# Replacements in a minibinder against an F5/8 type C domain-containing protein

The target was an F5/8 type C domain-containing protein from Bacteroidota.

Target sequence: MNVTKYFPAVLLLFLLPFGFSGCKSSDPLAGTGDHYACNGTNPFWKLDISTEKISFELLSGEKEIYPYKAPVTSDNRKLFVTSREVDDGKSWLKISIEESSCFNSVAGKKFPFKVEVDKDGELFYGCGE

Starting binder sequence: MSEFKIEKEKQGKAYLLTVTNLDNGRPAPIYVQFDEKKKVWKANVALLIGGMIHFPKKIEAKTEKEAVDEALEYVKKFLNQ

Modelled complex:
């Protein structure tokens, strides 16, 4: 039995509903090249987002590397959701980056983004750029 | 040479040292803990550089004093600049 004989007909039927070409993005990964450097002070933590990887680090711990996943964007927010394998299952990292003025009083510096990190249910707040 | 204030805050079995240069108010935290797996003392340093938090130095040593002394020396040199 030759499976290739059925692909053309079925594929053509699936393609007709998607004939609305070129309305939005020409690249399904458009907007995924953003880079963010984020940090907080209570506790001290760092988060770096790039298309190669996402890294989260507590001053009290070690740097943890998560795979990059493209964010969901809504209004002035981007939501990143990623995970990595650990001994007892998965560690989840959920990151909200909001385009909103953020003051880091320890650094004495104003940042363009408010950042919230949810790491396995523990919340971390800070600023980013 | 600047004067420094060192404040200690216990965090379970670990503790946070906050070193502050009293002349310019610049702070640098050091997180100190014993790593039971490696059987070493750790002192992890944070610095503010260009308004961003960096973790430039992680020290491991056989004794608490060695780890802390090395971290303090590193931080005081930076805060004096």
């Amino acid at each position: 039995m030759n499976v290739t004989k059925y692909f053309p007909a079925v594929l053509l039927l699936f393609l007709l509903p998607f004939g609305f070409s070129g309305c939005k993005s020409s690249d399904p990964l458009a907007g995924t090249g953003d880079h963010y450097a984020c940090n907080g002070t209570n506790p001290f933590w760092k988060l770096d987002i790039s298309t190669e990887k996402i890294s989260f680090e507590l001053l009290s711990g070690e740097k943890e590397i998560y795979p990059y996943k493209a964010p969901v964007t809504s209004d002035n927010r981007k939501l990143f959701v990623t995970s990595r394998e650990v001994d007892d299952g998965k560690s989840w990292l959920k990151i909200s980056i909001e385009e909103s003025s953020c003051f880091n009083s320890v650094a004495g510096k104003k940042f363009p983004f408010k950042v919230e990190v949810d790491k396995d249910g523990e919340l971390f707040y800070g600023c980013g750029e | 040479m600047s004067e420094f204030k060192i404040e200690k805050e216990k965090q379970g079995k670990a503790y946070l040292l906050t070193v502050t240069n009293l002349d310019n108010g610049r702070p640098a935290p050091i997180y100190v803990q014993f790593d039971e797996k490696k059987k070493v003392w750790k002192a992890n340093v944070a610095l503010l550089i260009g308004g961003m938090i960096h973790f430039p130095k992680k020290i491991e040593a056989k004794t608490e004093k060695e780890a802390v002394d090395e971290a303090l020396e590193y931080v005081k040199k930076f805060l004096n600049q």

All structures and binding outcomes here were computer predictions, not measurements.

## Step 1: I53→F

As a variant of the starting design, I53→F was predicted to bind more strongly. I53, on the binder's fifth strand, had rested against target N39 and F44. The phenylalanine kept F44 and reached T41 and V106 in place of N39, suggesting that a broad ring covered this largely nonpolar patch better. This design became the reference.

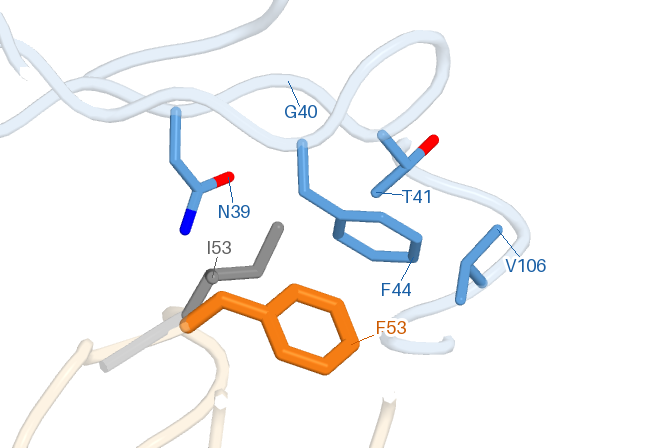
I53→F near target N39, G40, T41, F44 and V106, with the old side chain gray, the new one orange and target residues blue. The close-ups each come from a single predicted structure, whose polar contacts are dashed; the text goes by what most predictions agree on, which may be fewer bonds.

## Step 2: V45→N

With V45→N, the modelled complex seemed far more loosely bound, and no reliable binding arrangement emerged. V45, on the binder's fourth strand, had only grazed target L59. Valine suits β-strands and asparagine much less so, so the cost may have been to the binder's own fold.

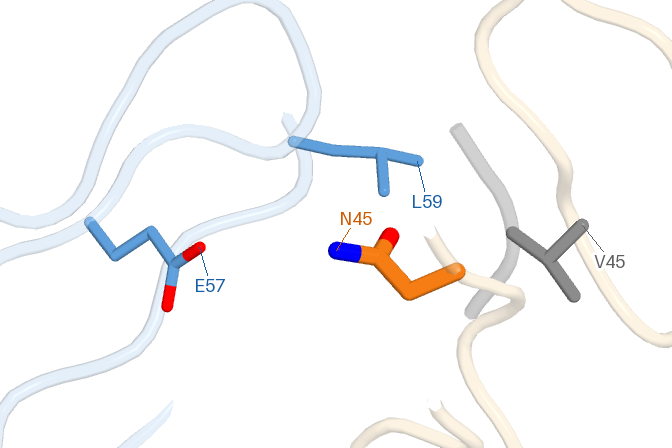
V45→N laid onto the earlier design's pose, near target E57 and L59.

## Step 3: L16→H

Predicted affinity following L16→H turned out much lower. Both side chains at this second-strand position only brushed target F44 and L59, so the contacts did not explain the drop.

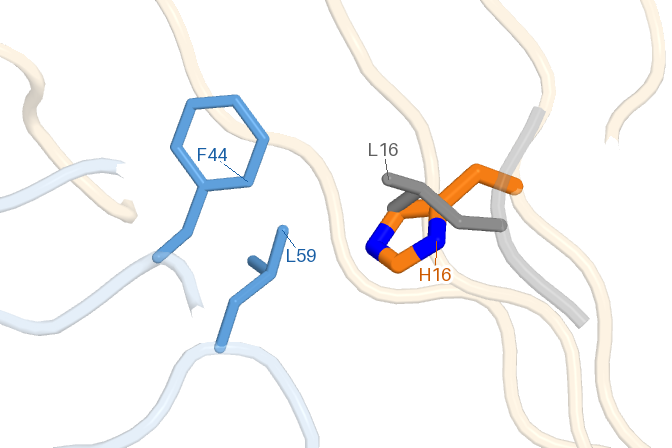
L16→H beside target F44 and L59.

## Step 4: P29→D

Compared with the reference, P29→D was a much weaker binder in the prediction. P29, on the third strand, had lain against target F44 and L59, and the aspartate kept only F44. Holding a charge against such a greasy surface was probably costly, even though binder F53 picked up target N39.

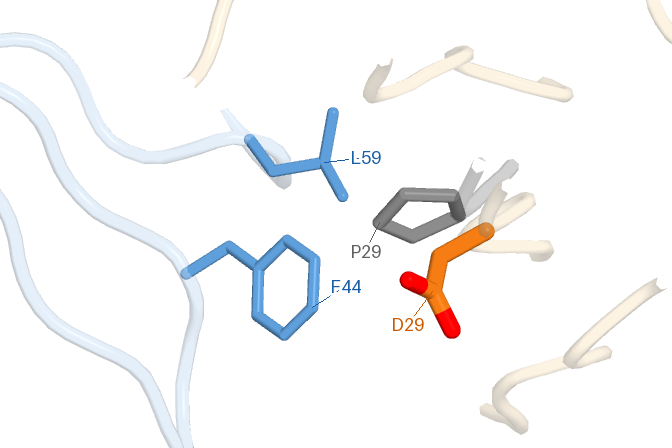
P29→D beside target F44 and L59.

## Step 5: L48→Y

With L48→Y, the complex was predicted to be far more loosely bound. Like the leucine, this fourth-strand tyrosine touched target A107, and it added a hydrogen bond to that residue's backbone. However, binder K42 lost its salt bridge to target E62, binder G50 its backbone hydrogen bond to target K109, and binder F55 its contact with target F44. The bulkier ring may have nudged the whole binder out of position.

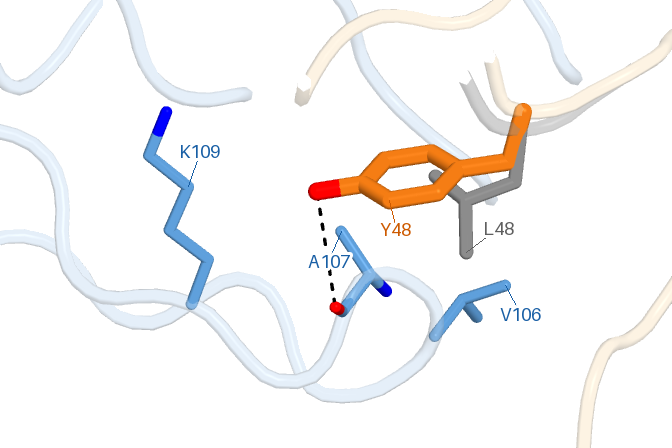
L48→Y near target V106, A107 and K109.

## Step 6: F53→S

Computed affinity following F53→S came out lower. The serine touched only target N39, giving up the ring's contacts with T41, F44 and V106, while binder L48 shifted from target A107 to V106. A small polar side chain apparently left too much of the patch uncovered.

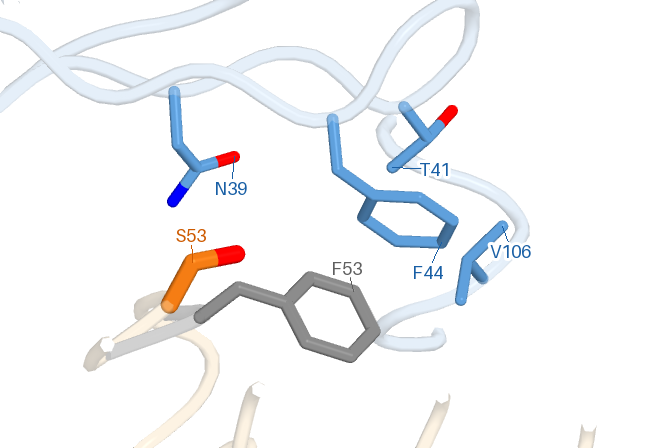
F53→S near target N39, T41, F44 and V106.

## Step 7: N44→Q

As a variant of the reference, N44→Q was expected to bind far more weakly. From the binder's fourth strand, N44 had nestled against target L59 and hydrogen-bonded to its backbone. Glutamine hardly reached L59 at all. It offers the same amide one carbon farther out, so the bond probably depended on exact length.

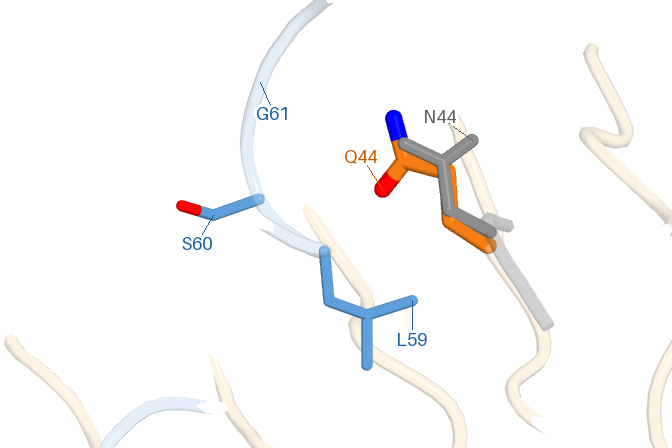
N44→Q beside target L59, S60 and G61.

## Step 8: Q33→K

With Q33→K, the modelled complex seemed about as tightly bound as before. Both side chains at this third-strand position hydrogen-bonded to the backbone of target S60, so either long, flexible donor apparently served. The reference kept Q33.

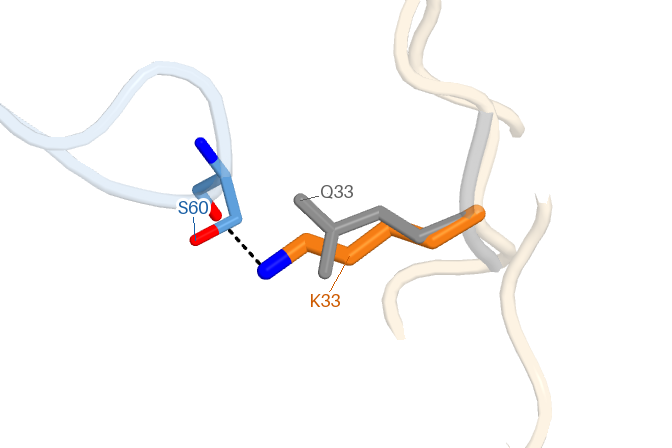
Q33→K beside target S60.

## Step 9: F55→M

Predicted affinity following F55→M was lower. F55, in a binder loop, had sat among target F44, W45, K46, E57, L58 and L59. Methionine retained all but K46, which binder H54 now touched. A flexible nonpolar chain presumably filled this site less snugly than a flat ring.

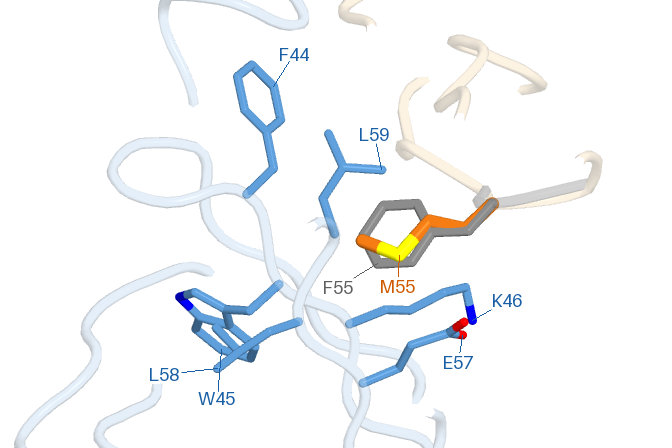
F55→M among target F44, W45, K46, E57, L58 and L59.

## Step 10: A46→T

Relative to the reference, A46→T was a much weaker predicted binder. Both residues touched target L59 from the fourth strand, but with threonine, binder Q33 lost its hydrogen bond to the backbone of target S60, while binder F53 gained target N39. There may have been too little room against L59 for a branched, partly polar side chain.

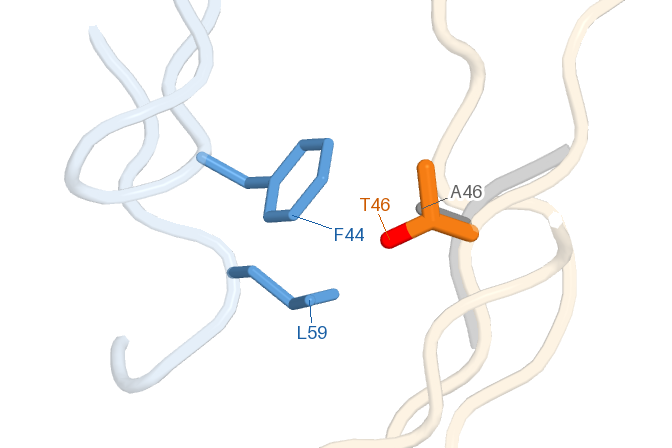
A46→T near target F44 and L59.

## Step 11: N44→V

With N44→V, the complex looked far more loosely bound in the prediction, which found no dependable placement for the binder. Valine has no side-chain group that could replace the asparagine's hydrogen bond to the backbone of target L59. Together with the glutamine result, this suggested that the position needed both polarity and the proper reach.

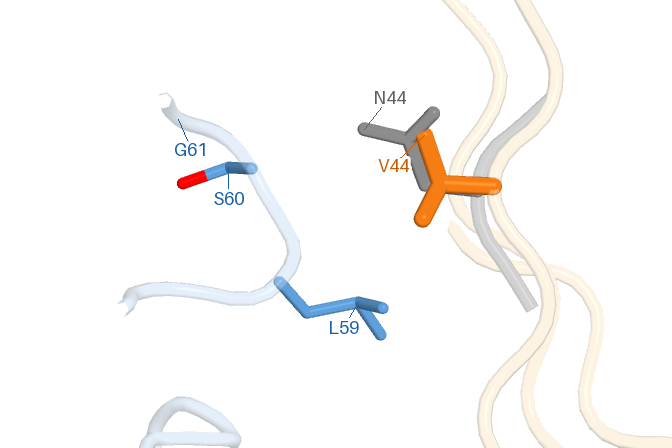
N44→V beside target L59, S60 and G61.

## Step 12: K58→L

Modelled affinity following K58→L turned out lower. K58, on the binder's sixth strand, had formed salt bridges with target E57 and E62 and a hydrogen bond to the backbone of G61. Leucine made no lasting contact with the target, and a new contact between binder M52 and target E129 did not compensate. This acidic spot seemed to call for a positive charge.

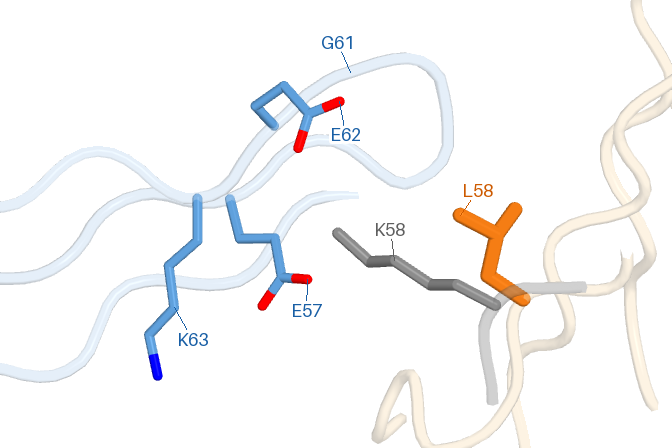
K58→L near target E57, G61, E62 and K63.

## Step 13: F55→H

As a variant of the reference, F55→H was computed to be a weaker binder. Histidine kept target W45, E57 and L59 but lost F44, K46 and L58. Binder M52, F53 and H54 gained contacts with target E129, A107 and K46, respectively, without making up the difference. The smaller, more polar ring was probably a poorer filling for the site.

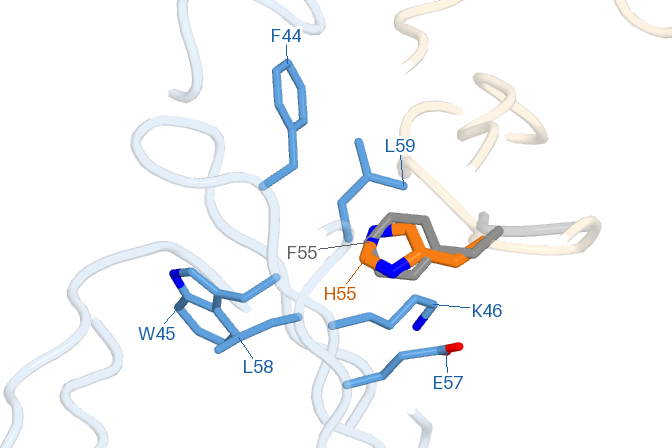
F55→H among target F44, W45, K46, E57, L58 and L59.

## Step 14: F53→Q

With F53→Q, the predicted complex seemed much more loosely bound. Glutamine touched target N39 and F44 and hydrogen-bonded to the backbones of G40 and W45. It gave up T41 and V106, though, and binder M52 lost target C38 and N39. The new bonds likely did not repay the cost of stripping water from an amide and losing the nonpolar ring.

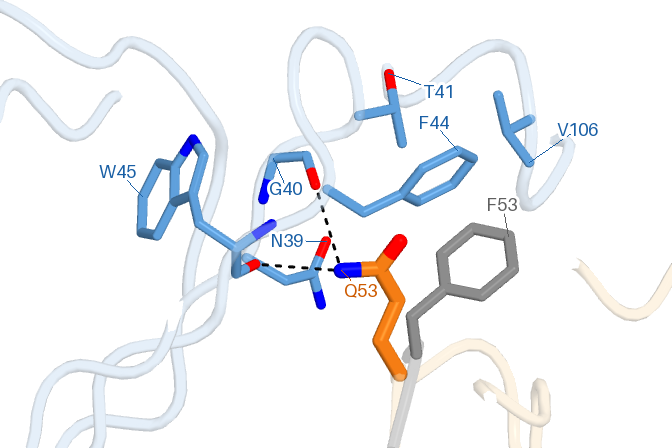
F53→Q near target N39, G40, T41, F44, W45 and V106.

## Step 15: V45→S

Expected affinity following V45→S was lower. Serine, like valine, only skimmed target L59, so the contacts offered no explanation. As with asparagine, a polar residue here may have given the binder's strand less support.

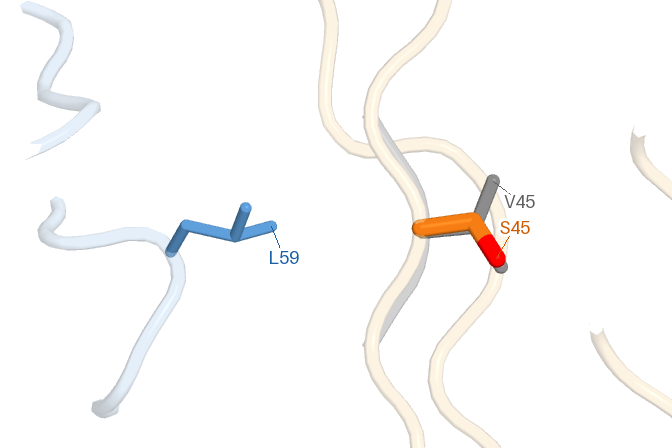
V45→S near target L59.

## Step 16: P29→W

Set against the reference, P29→W was a stronger binder in the prediction. Tryptophan kept target F44 and traded L59 for V106. Binder F53 also gained contacts with target N39 and G40 and a backbone hydrogen bond to K46, although binder K42 lost its salt bridge to target E62. Unlike the earlier aspartate, the large ring probably suited this nonpolar surface, and it may have helped seat F53. This design became the reference.

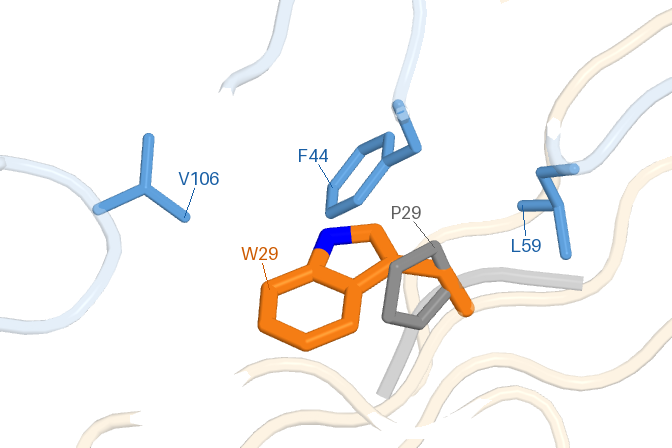
P29→W near target F44, L59 and V106.

## Step 17: F55→A

With F55→A, the modelled complex seemed far more loosely bound. Alanine all but emptied the site, keeping only faint contact with target E57 and L59. Binder F53 lost target G40 and its bond to K46, and the salt bridge to target E62 passed from binder K58 to K42. The ring had apparently steadied its neighbors as well as filling the space.

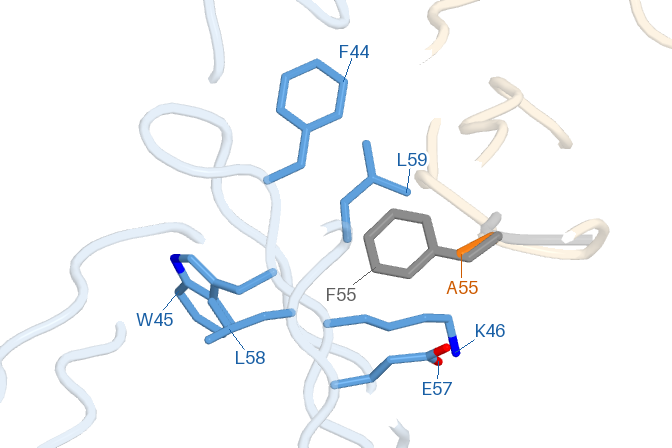
F55→A among target F44, W45, K46, E57, L58 and L59.

## The resulting design

The best design overall came from step 16 and carried I53→F and P29→W. It was predicted to bind far more strongly than the starting design, with a confidently modelled interface.

Final binder sequence: MSEFKIEKEKQGKAYLLTVTNLDNGRPAWIYVQFDEKKKVWKANVALLIGGMFHFPKKIEAKTEKEAVDEALEYVKKFLNQ

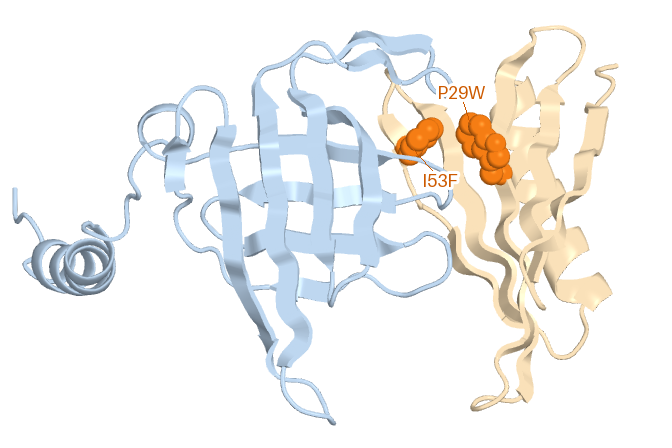
The whole final complex, with the target pale blue, the binder pale orange and the side chains that differ from the start as orange spheres.

## What this target wanted from a binder

Above all, the predictions favored aromatic rings around target F44. Binder W29 and F53 both bridged F44 and V106, while F55 filled the site running from F44 to L59. Aspartate at 29 and serine or glutamine at 53 fared worse, as did methionine, histidine and alanine at 55.

Along the target's L59–E62 loop, the predictions favored a close fit and well-placed polar groups. That meant a small alanine at binder position 46, asparagine at 44 for the L59 backbone, glutamine or lysine at 33 for the S60 backbone, and lysine at 58 for E57 and E62. Binder Y31, M52 and G50 also contacted the target but were never varied.

The predictions argued against adding bulk at binder positions 46 and 48, and against polar replacements for L16 and V45, despite their modest contact with the target. New hydrogen bonds were no guarantee either: Y48 and Q53 both made them, yet both displaced other contacts and sharply lowered predicted affinity.